Substitutions in a minibinder against a Streptomyces DUF2169 protein

The target was a DUF2169 domain-containing protein from Streptomyces.

Target sequence: MDWQLPHGETVHTRHDIAFATGVAPKVAGLRSFRDPDGRDIEAELTGTGWPPGPGFQPRDRSGQSGVRVMDVVLLGIPRLINAISNAAGPGGNLATEPRGLGQSQEPHFEVEDFPVVYAAPGAVARTLPWQLDPARRPKGYRTDLLLTDRRLVILGLPDGSDQTSAQELWSLPRAGVADAELMTFSQGPSDVRLCFTDESWTRWHVRDAARFVGHVRGERSPVLRDRLTPQQRAQIGELMAHPPLEVARSLGKAHAVEEEPQLELLADGVVAVHLQVPLSNGSRIPLTAHLDPAGADVTPEGETL

Starting binder sequence: MYFTLTLLVAFKDDDGDLYELDLNIIYEDGKFKAEESDSYYPLPDDYDTEDYIRARRDGDYTIVTFPDGDTFRFPKV

Co-folded model of the target and the binder:
Amino acid sequence: MDWQLPHGETVHTRHDIAFATGVAPKVAGLRSFRDPDGRDIEAELTGTGWPPGPGFQPRDRSGQSGVRVMDVVLLGIPRLINAISNAAGPGGNLATEPRGLGQSQEPHFEVEDFPVVYAAPGAVARTLPWQLDPARRPKGYRTDLLLTDRRLVILGLPDGSDQTSAQELWSLPRAGVADAELMTFSQGPSDVRLCFTDESWTRWHVRDAARFVGHVRGERSPVLRDRLTPQQRAQIGELMAHPPLEVARSLGKAHAVEEEPQLELLADGVVAVHLQVPLSNGSRIPLTAHLDPAGADVTPEGETL
Amino acid sequence: MYFTLTLLVAFKDDDGDLYELDLNIIYEDGKFKAEESDSYYPLPDDYDTEDYIRARRDGDYTIVTFPDGDTFRFPKV
């Protein structure tokens, strides 16, 4: 891997991420990238070097509940007046109770609107790399987020199966992050709104989002490998050298883990170990284990996976 | 429990609709079981799942098919 963290900087957690546009449901008025007046900023993004995005095709669901004739007309009209822009619901206003019900029903506000970036010119969210957008990036391109003891870093992986292809696309000091919030929609637990201190924000699909949010909020206890017992370190080394087991080997090409493990200290000296097991097909499988101080595998009581 | 592997899968439900969700493959005492997450993201009908690990329900089992065609049958938790 050609890219490396500076000396003394440590990774707290690492996640596969993307703009939520890649998995968002079709909406009646899809305007994912916006300024604070709710205006579409696609032309401005193209002007800064973004590749063209997909064409805007509003969802044609005029008979569905919650859609009114006036709302349909407003969504279908190009920007008539620059000052009329505040029909967009602010993210996080009214969280419904999405629970993965196995139905394709959608919360009413997501049918109307699904903003993914909300940012004035010069705001932090405007600086985010276009490679976060699955609709613009090449097939097989992946983006990872590292949260370190100092900053957020976005890595681009042009070949997701080759970690040496990693390139730093973006970074921000942790002090620039105001909050991260799980969005509890019917679409699932991977949906995060990340708010910056300048009030710009973005909405991401984040793998293992609850753990990411917990680290951003300081609710998790990252721990360095050298603070573990010798038995815990030995077991981690074994897991890294020989990642599991029949399922991973049946993928045929599970590689040894060279990426630093993400470690959390729990009660009674138990350590949660999070590894990213690389596969030959370009994906990485999260592996989670819990080790007591003697290095024995344990089941954590009450931890939700 | 020994460990958990978390697979990001393209999941096809009984109605034929596609979703992206996490599937936990739990290894305990020499046996694997599968557990679907409670939440998911819908995928379009024409989404290209060729490079996905794919999954579906089959009674008390979850069927998992890897991009190379290898298929596994896990009891549900």

Every structure and every gain, loss or tie in binding described here was computed, not measured.

T4->Q, S39->I and Y40->Q together greatly weakened predicted binding relative to the starting design, the first reference. In that design, binder T4 and Y40 made backbone hydrogen bonds with the backbones of target T288 and Q187, and binder S39 lay against target G188 and P189. The variant could not be placed reliably on the target. A branched isoleucine may have been too bulky for the serine's spot, but no substitution was tested alone.

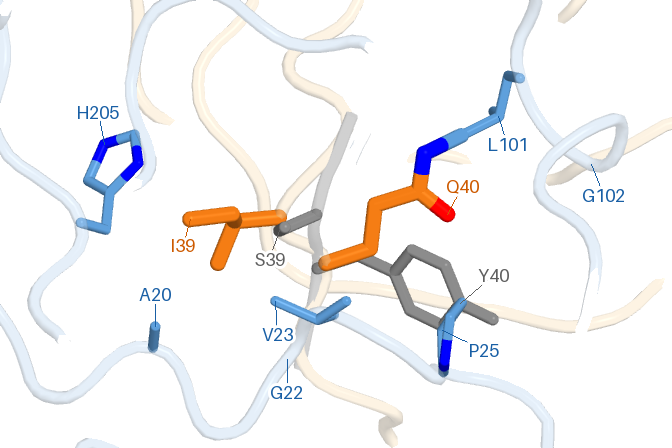
Y40->Q and S39->I near target V23, P25, L101 and H205, with the old binder laid onto the new pose, old side chains gray, new ones orange and target residues blue. In every panel, a dashed line is a polar contact in that particular model; the text goes by what most predictions agree on, which may be fewer bonds.

Next came the P42->L variant. Verdict: predicted to bind about as well as the reference, which was kept. Binder P42, in the fourth strand, only grazed target Q187, and in a shifted pose the leucine only grazed target V73. Neither side chain seemed to contribute much to the interface.

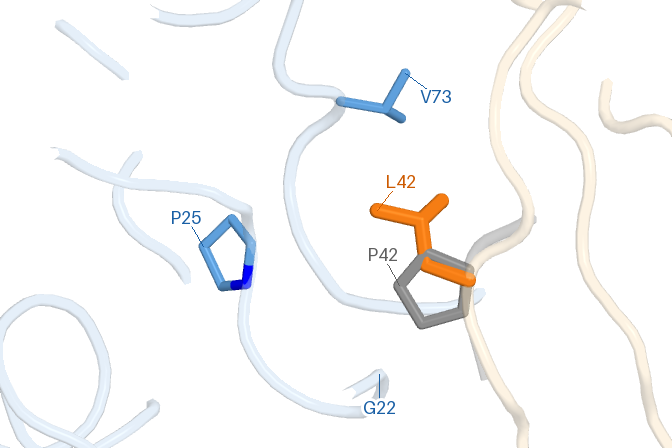
P42->L with target G22, P25 and V73, the old binder overlaid on the new pose.

The complex carrying M1->N and T4->M was predicted to be less tight than the reference. Binder M1 had made only glancing contact with target D297, while T4 had paired with the backbone of target T288. No dependable pose emerged. Threonine favors an extended strand, so replacing it may have loosened that pairing.

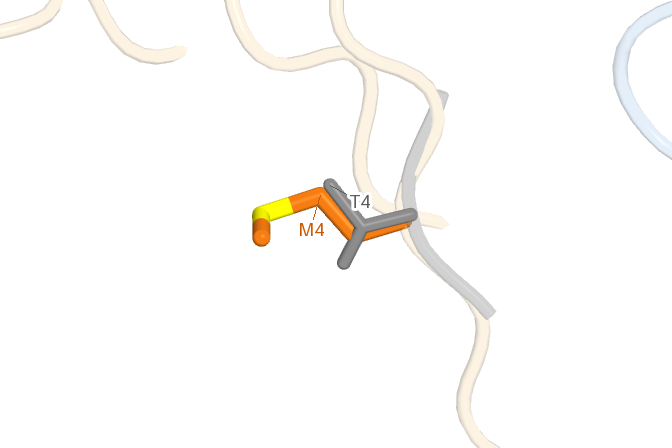
T4->M, the old binder overlaid on the new pose, with no target residue in drawing range.

T4->L on its own weakened predicted binding and left the binder's placement uncertain. Leucine has the same backbone groups that bonded to target T288, so the result suggested that the side chain mattered too. A small, polar, beta-branched threonine may suit this part of the binder's first strand better than the longer leucine, methionine or glutamine.

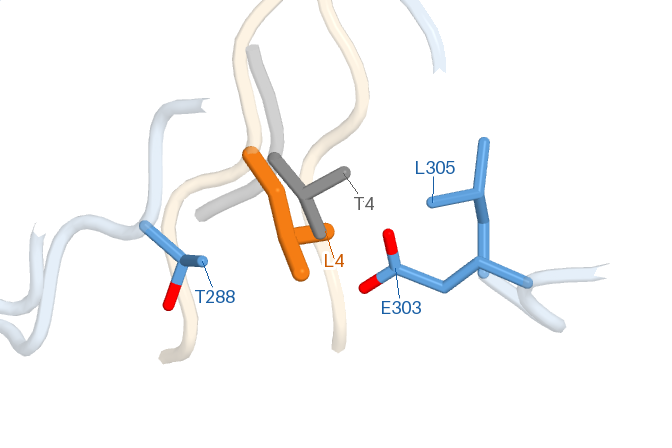
T4->L with target T288, E303 and L305.

The next entry was the E20->W variant. Verdict: an impaired binder, by prediction. Binder E20, in the second strand, had no consistent contact with the target, and the variant had no trustworthy pose. The contacts did not explain why exchanging this charge for a large aromatic ring was costly.

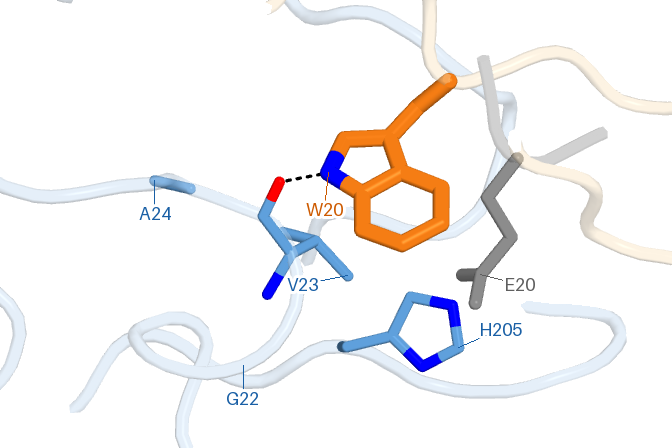
E20->W with target G22, V23, A24 and H205.

With F3->N, T6->Y and N24->L, the modelled complex was far less tight than the reference. Binder F3 had rested on target P244, T6 had both touched target P286 and paired with its backbone, and N24 had no regular partner. The new pose was too uncertain to read. Asparagine would be a poor substitute for an aromatic ring against proline, though its effect could not be separated from the others.

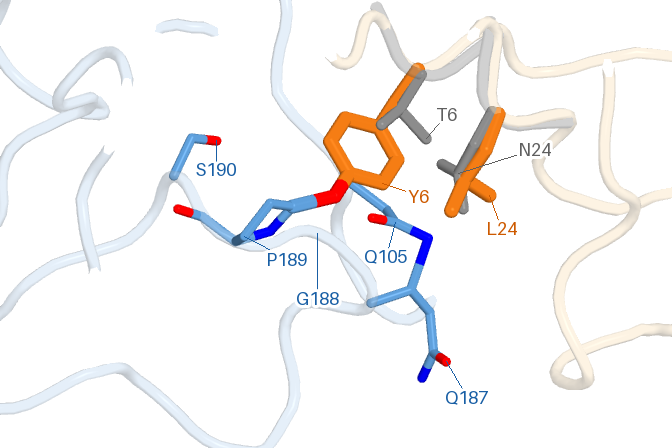
T6->Y and N24->L with target Q187, G188, P189 and S190, the old binder overlaid on the new pose.

L5->E, D38->N and E50->L sharply weakened predicted binding, and no clear pose was found. Of these binder positions, only L5 had steadily engaged the target, nestling against its I285 and L287. A carboxylate is costly to bury among such hydrocarbon side chains, which made L5->E a likelier cause than the two loop substitutions, without proving it.

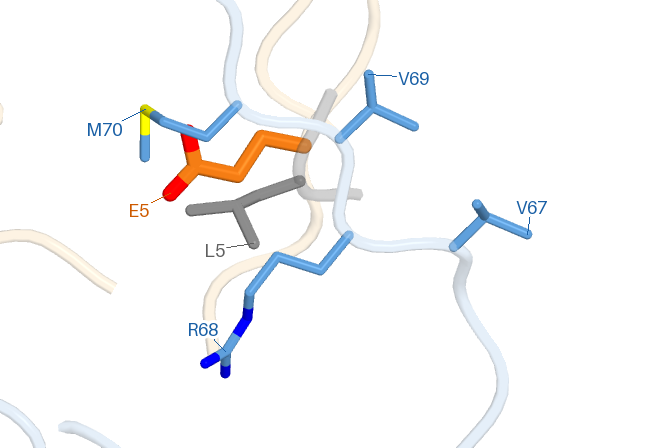
L5->E with target V67, R68, V69 and M70, the old binder overlaid on the new pose.

The following variant combined T6->Y, D38->Q and D48->Y. Verdict: predicted to be a poorer binder. It removed the charge behind the salt bridge from binder D48 to target K139 and put a large ring where binder T6 had met target P286. Binder D38 had no lasting contact. Either the lost charge or the added bulk could have mattered, but the variant gave no reliable pose to inspect.

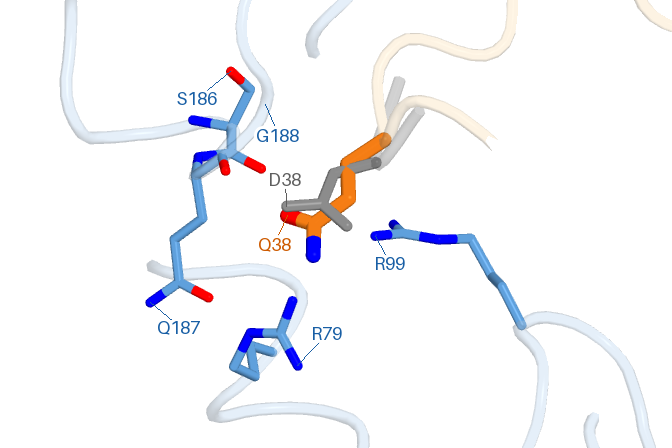
D38->Q with target R79, R99, S186, Q187 and G188, the old binder overlaid on the new pose.

The complex with the I25->L variant was predicted to be far tighter than the reference. Binder I25, in the second strand, had no steady partner on the target, whereas the leucine just reached target V247. The pose shifted, and binder Y40 settled against target Q187. So light a touch hardly explained so large a gain. Moving the side chain's branch point may have changed the binder's own packing and seated it better. This variant became the reference.

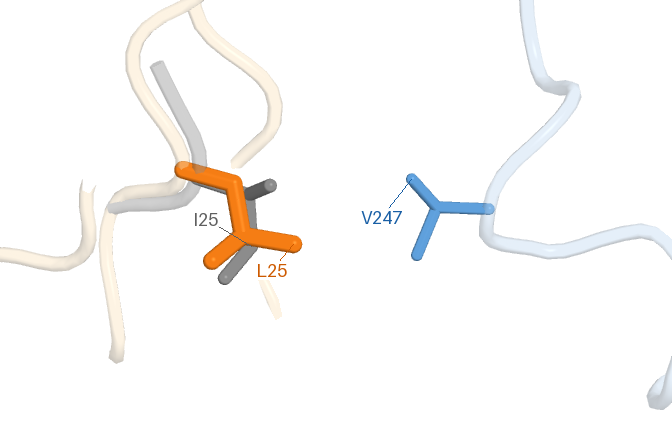
I25->L with target V247.

E28->W, D29->N and Y41->R together improved predicted binding. Binder position 28 lay against target L305 before and after, position 41 likewise stayed against target V23, and loop position 29 remained without a partner. Binder Y40 lost its packing with target Q187. Tryptophan may have offered the target's leucine a broader nonpolar face than glutamate did, but the gain belonged to the set. All three were carried into the new reference.

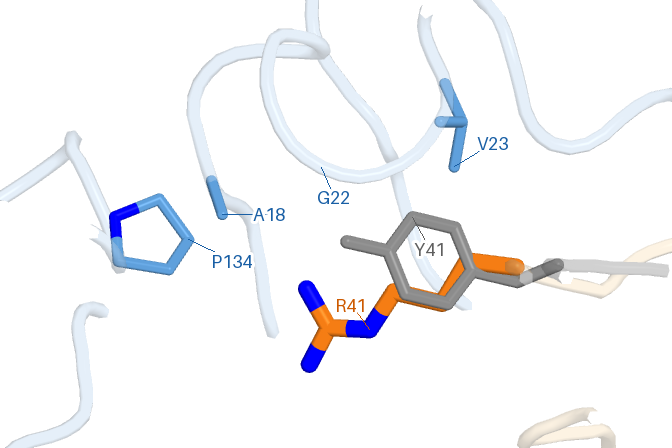
Y41->R with target A18, G22, V23 and P134.

Next was the T6->V variant. Verdict: a severely impaired binder in the prediction. Valine kept both the backbone pairing and the packing with target P286, but the pose shifted and a hydrogen bond from this residue's backbone to target R207 disappeared. Valine is nearly the shape of threonine, with a methyl in place of the hydroxyl, so the hydroxyl probably mattered in some way the contacts did not show.

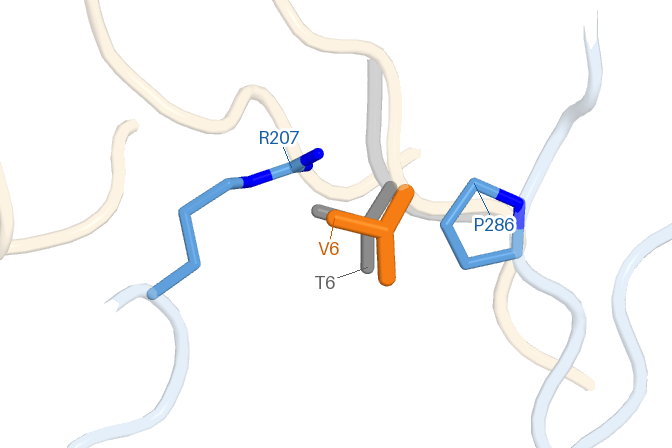
T6->V with target R207 and P286.

The variant with L7->I, D22->E and F32->R was computed to bind much less tightly than the reference. Binder position 7 still met target I285. Binder D22 had formed a salt bridge with target R207, but the longer glutamate merely brushed target D208, and arginine at binder position 32 gave up the phenylalanine's contact with target V247. In the shifted pose, binder M1 also left target P244, and binder T6 lost its bond to R207. Keeping the negative charge was not enough to keep the salt bridge in this combination.

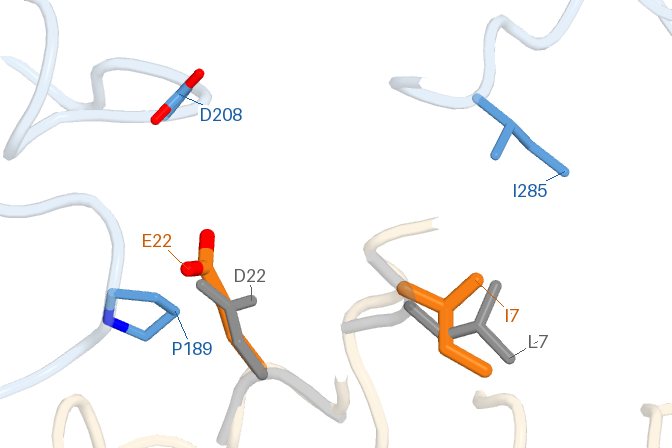
D22->E and L7->I with target P189, D208 and I285, the old binder overlaid on the new pose.

D22->Q and L25->R greatly weakened predicted binding. The neutral glutamine lost the salt bridge and packing with target R207. Binder L25 had sat against target V247 in the reference, while the arginine skimmed target N82, S85 and N86 in a different pose altogether. Removing a charge pair and bringing a charge to a nonpolar contact could each have disfavored the earlier arrangement.

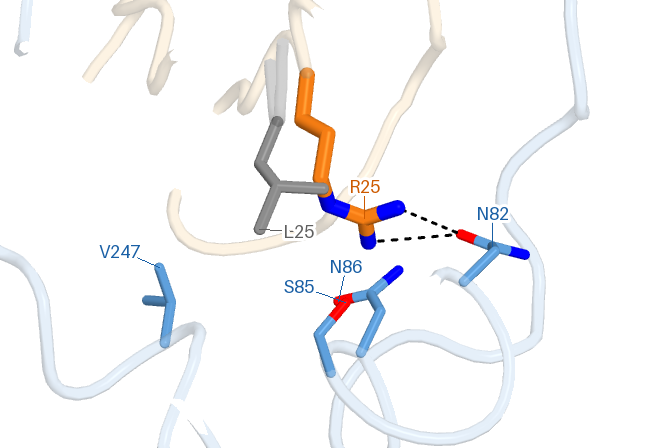
L25->R with target N82, S85, N86 and V247.

The next entry paired I53->M with D70->H. Verdict: predicted to be an improved binder. In a binder loop, I53 had scarcely reached target L251, and the longer, flexible methionine packed against it. Histidine at binder position 70 touched target S250 more lightly than aspartate had. As the pose shifted, binder L7 also met target L251, binder Y40 met target P189, and binder S39 hydrogen-bonded to the backbone of target D208. Better cover of L251 was a plausible reason for the gain, though neither substitution was isolated. Binder F74 left target V247, and binder T6 lost its bond to target R207, suggesting that this bond was dispensable. Both substitutions entered the reference.

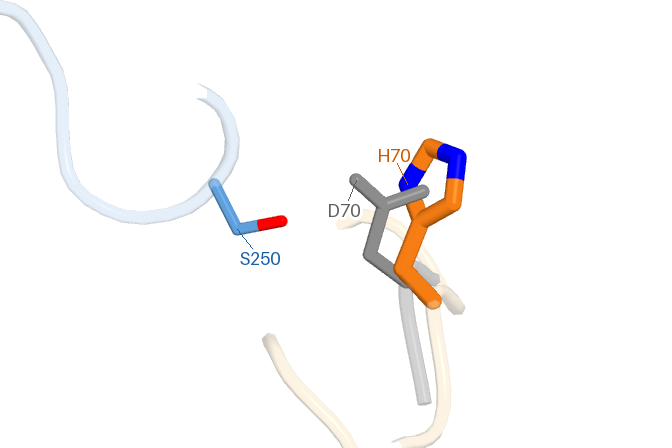
D70->H with target S250.

The modelled complex with the T6->P variant was far less tight than the reference. Proline still lay against target P286, but the backbone hydrogen bond was gone, as expected for a residue with no amide hydrogen. Binder L7 came away from target L251 and I285, and binder D22 lost its salt bridge with target R207. New contacts from binder F3 to target A289, and from binder L8 and D22 to target P189, did not compensate. Breaking the strand pairing probably drove the shift in pose.

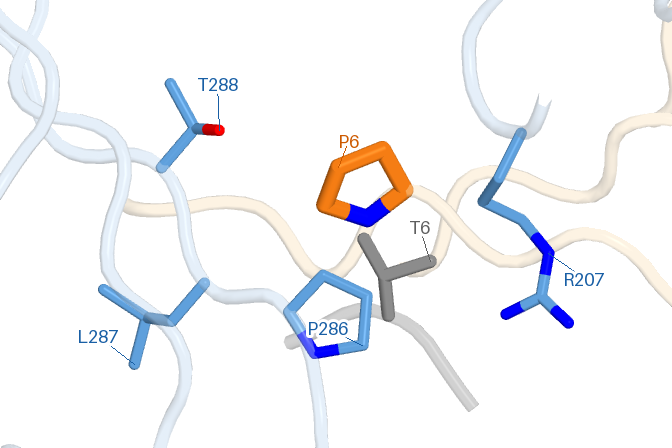
T6->P with target R207, P286, L287 and T288.

M1->Y, Y2->I and F32->N strongly weakened predicted binding. Tyrosine at binder position 1 kept target P244 and added L239. Binder Y2 had spread across target V298, T299, P300 and L305, whereas isoleucine reached only D297 and V298. Asparagine at binder position 32 lost target V247, although binder F66 gained that contact in the shifted pose. Binder L7, S39 and Y40 lost their links to target L251, D208 and P189, respectively. Removing aromatic rings from largely nonpolar patches likely outweighed the additions.

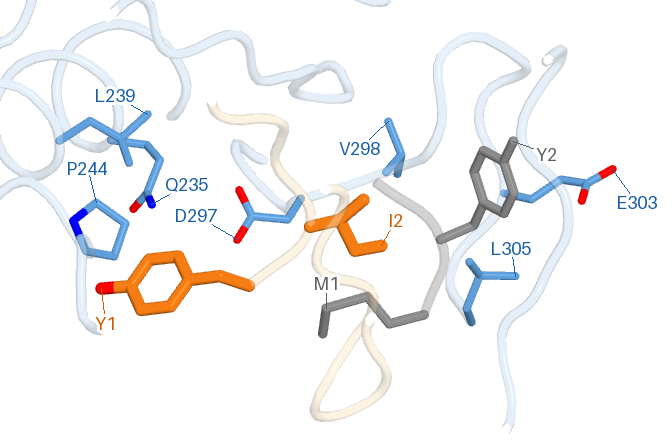
Y2->I and M1->Y with target L239, P244, D297, V298 and L305, the old binder overlaid on the new pose.

Another variant carried L5->Y, T6->V and H70->L. Verdict: predicted to be a much poorer binder. Binder Y5 kept target I285 and L287, traded L245 for V247, and hydrogen-bonded to the backbone of target P244. Binder V6 retained its contacts with target P286, and binder L70 sat more closely against target S250. The pose shifted, bringing binder M1 to target D297 and binder Y19 to target M70, and taking binder R41 away from the like charge of target R142. Against these apparent benefits, binder S39 lost its bond to target D208 and binder Y40 left target P189. T6->V had already been damaging alone, so the other two substitutions could not be judged.

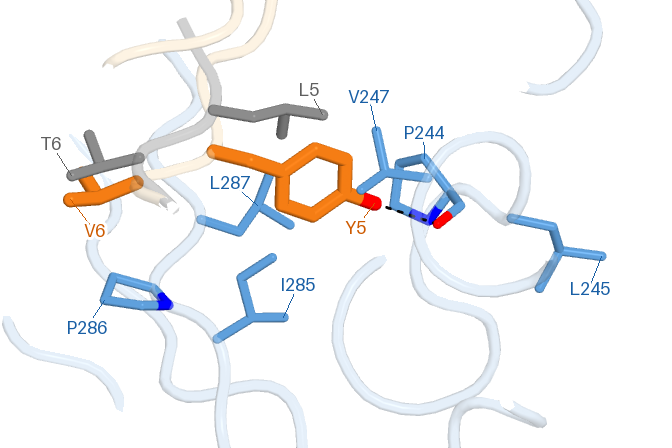
L5->Y and T6->V with target P244, L245, V247, I285, P286 and L287, the old binder overlaid on the new pose.

The best design overall carried I25->L, E28->W, D29->N, Y41->R, I53->M and D70->H. It was predicted to bind far better than the starting design, with a confidently modelled interface.

Final binder sequence: MYFTLTLLVAFKDDDGDLYELDLNLIYWNGKFKAEESDSYRPLPDDYDTEDYMRARRDGDYTIVTFPDGHTFRFPKV

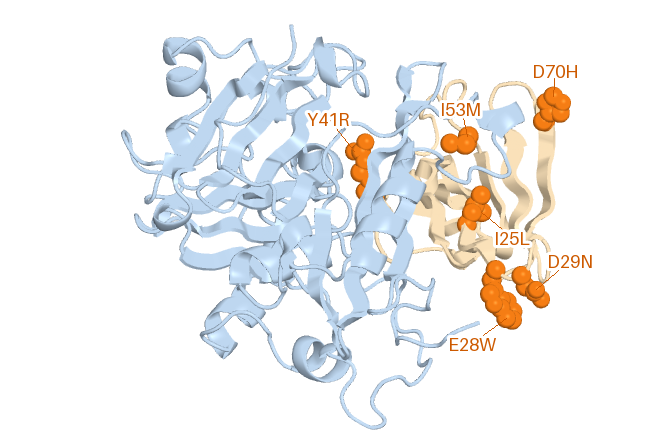
The whole final complex, with the target pale blue, the binder pale orange and side chains that differ from the start as orange spheres.

Against this target, the predictions favored a binder whose first strand paired with the backbone of target P286 and T288. Threonine was preferred at binder positions 4 and 6, where leucine at 4 and valine or proline at 6 were each unfavorable alone. Alternating with them, hydrophobic binder F3, L5 and L7 covered target P244, L245, L251, I285 and L287. Around this core, the favored design placed aromatic Y2 and W28 near the target's C-terminus, F32 against target V247, and M53 and F66 against target L251. Leucine rather than isoleucine at binder position 25 was the only gain traced to a single substitution, despite little direct contact.

On the polar side, the predictions favored aspartate at binder position 22, opposite target R207, with a small serine at 39 bonding to target D208 and tyrosine at 40 against target G188 and P189. Support for these choices came only from combined substitutions. The same caution applied to what the predictions disfavored: polar or charged side chains at binder positions 3, 5, 25 and 32, and loss of the ring at position 2. Extra contacts elsewhere did not rescue predicted binding when the paired strand's threonines were not both kept.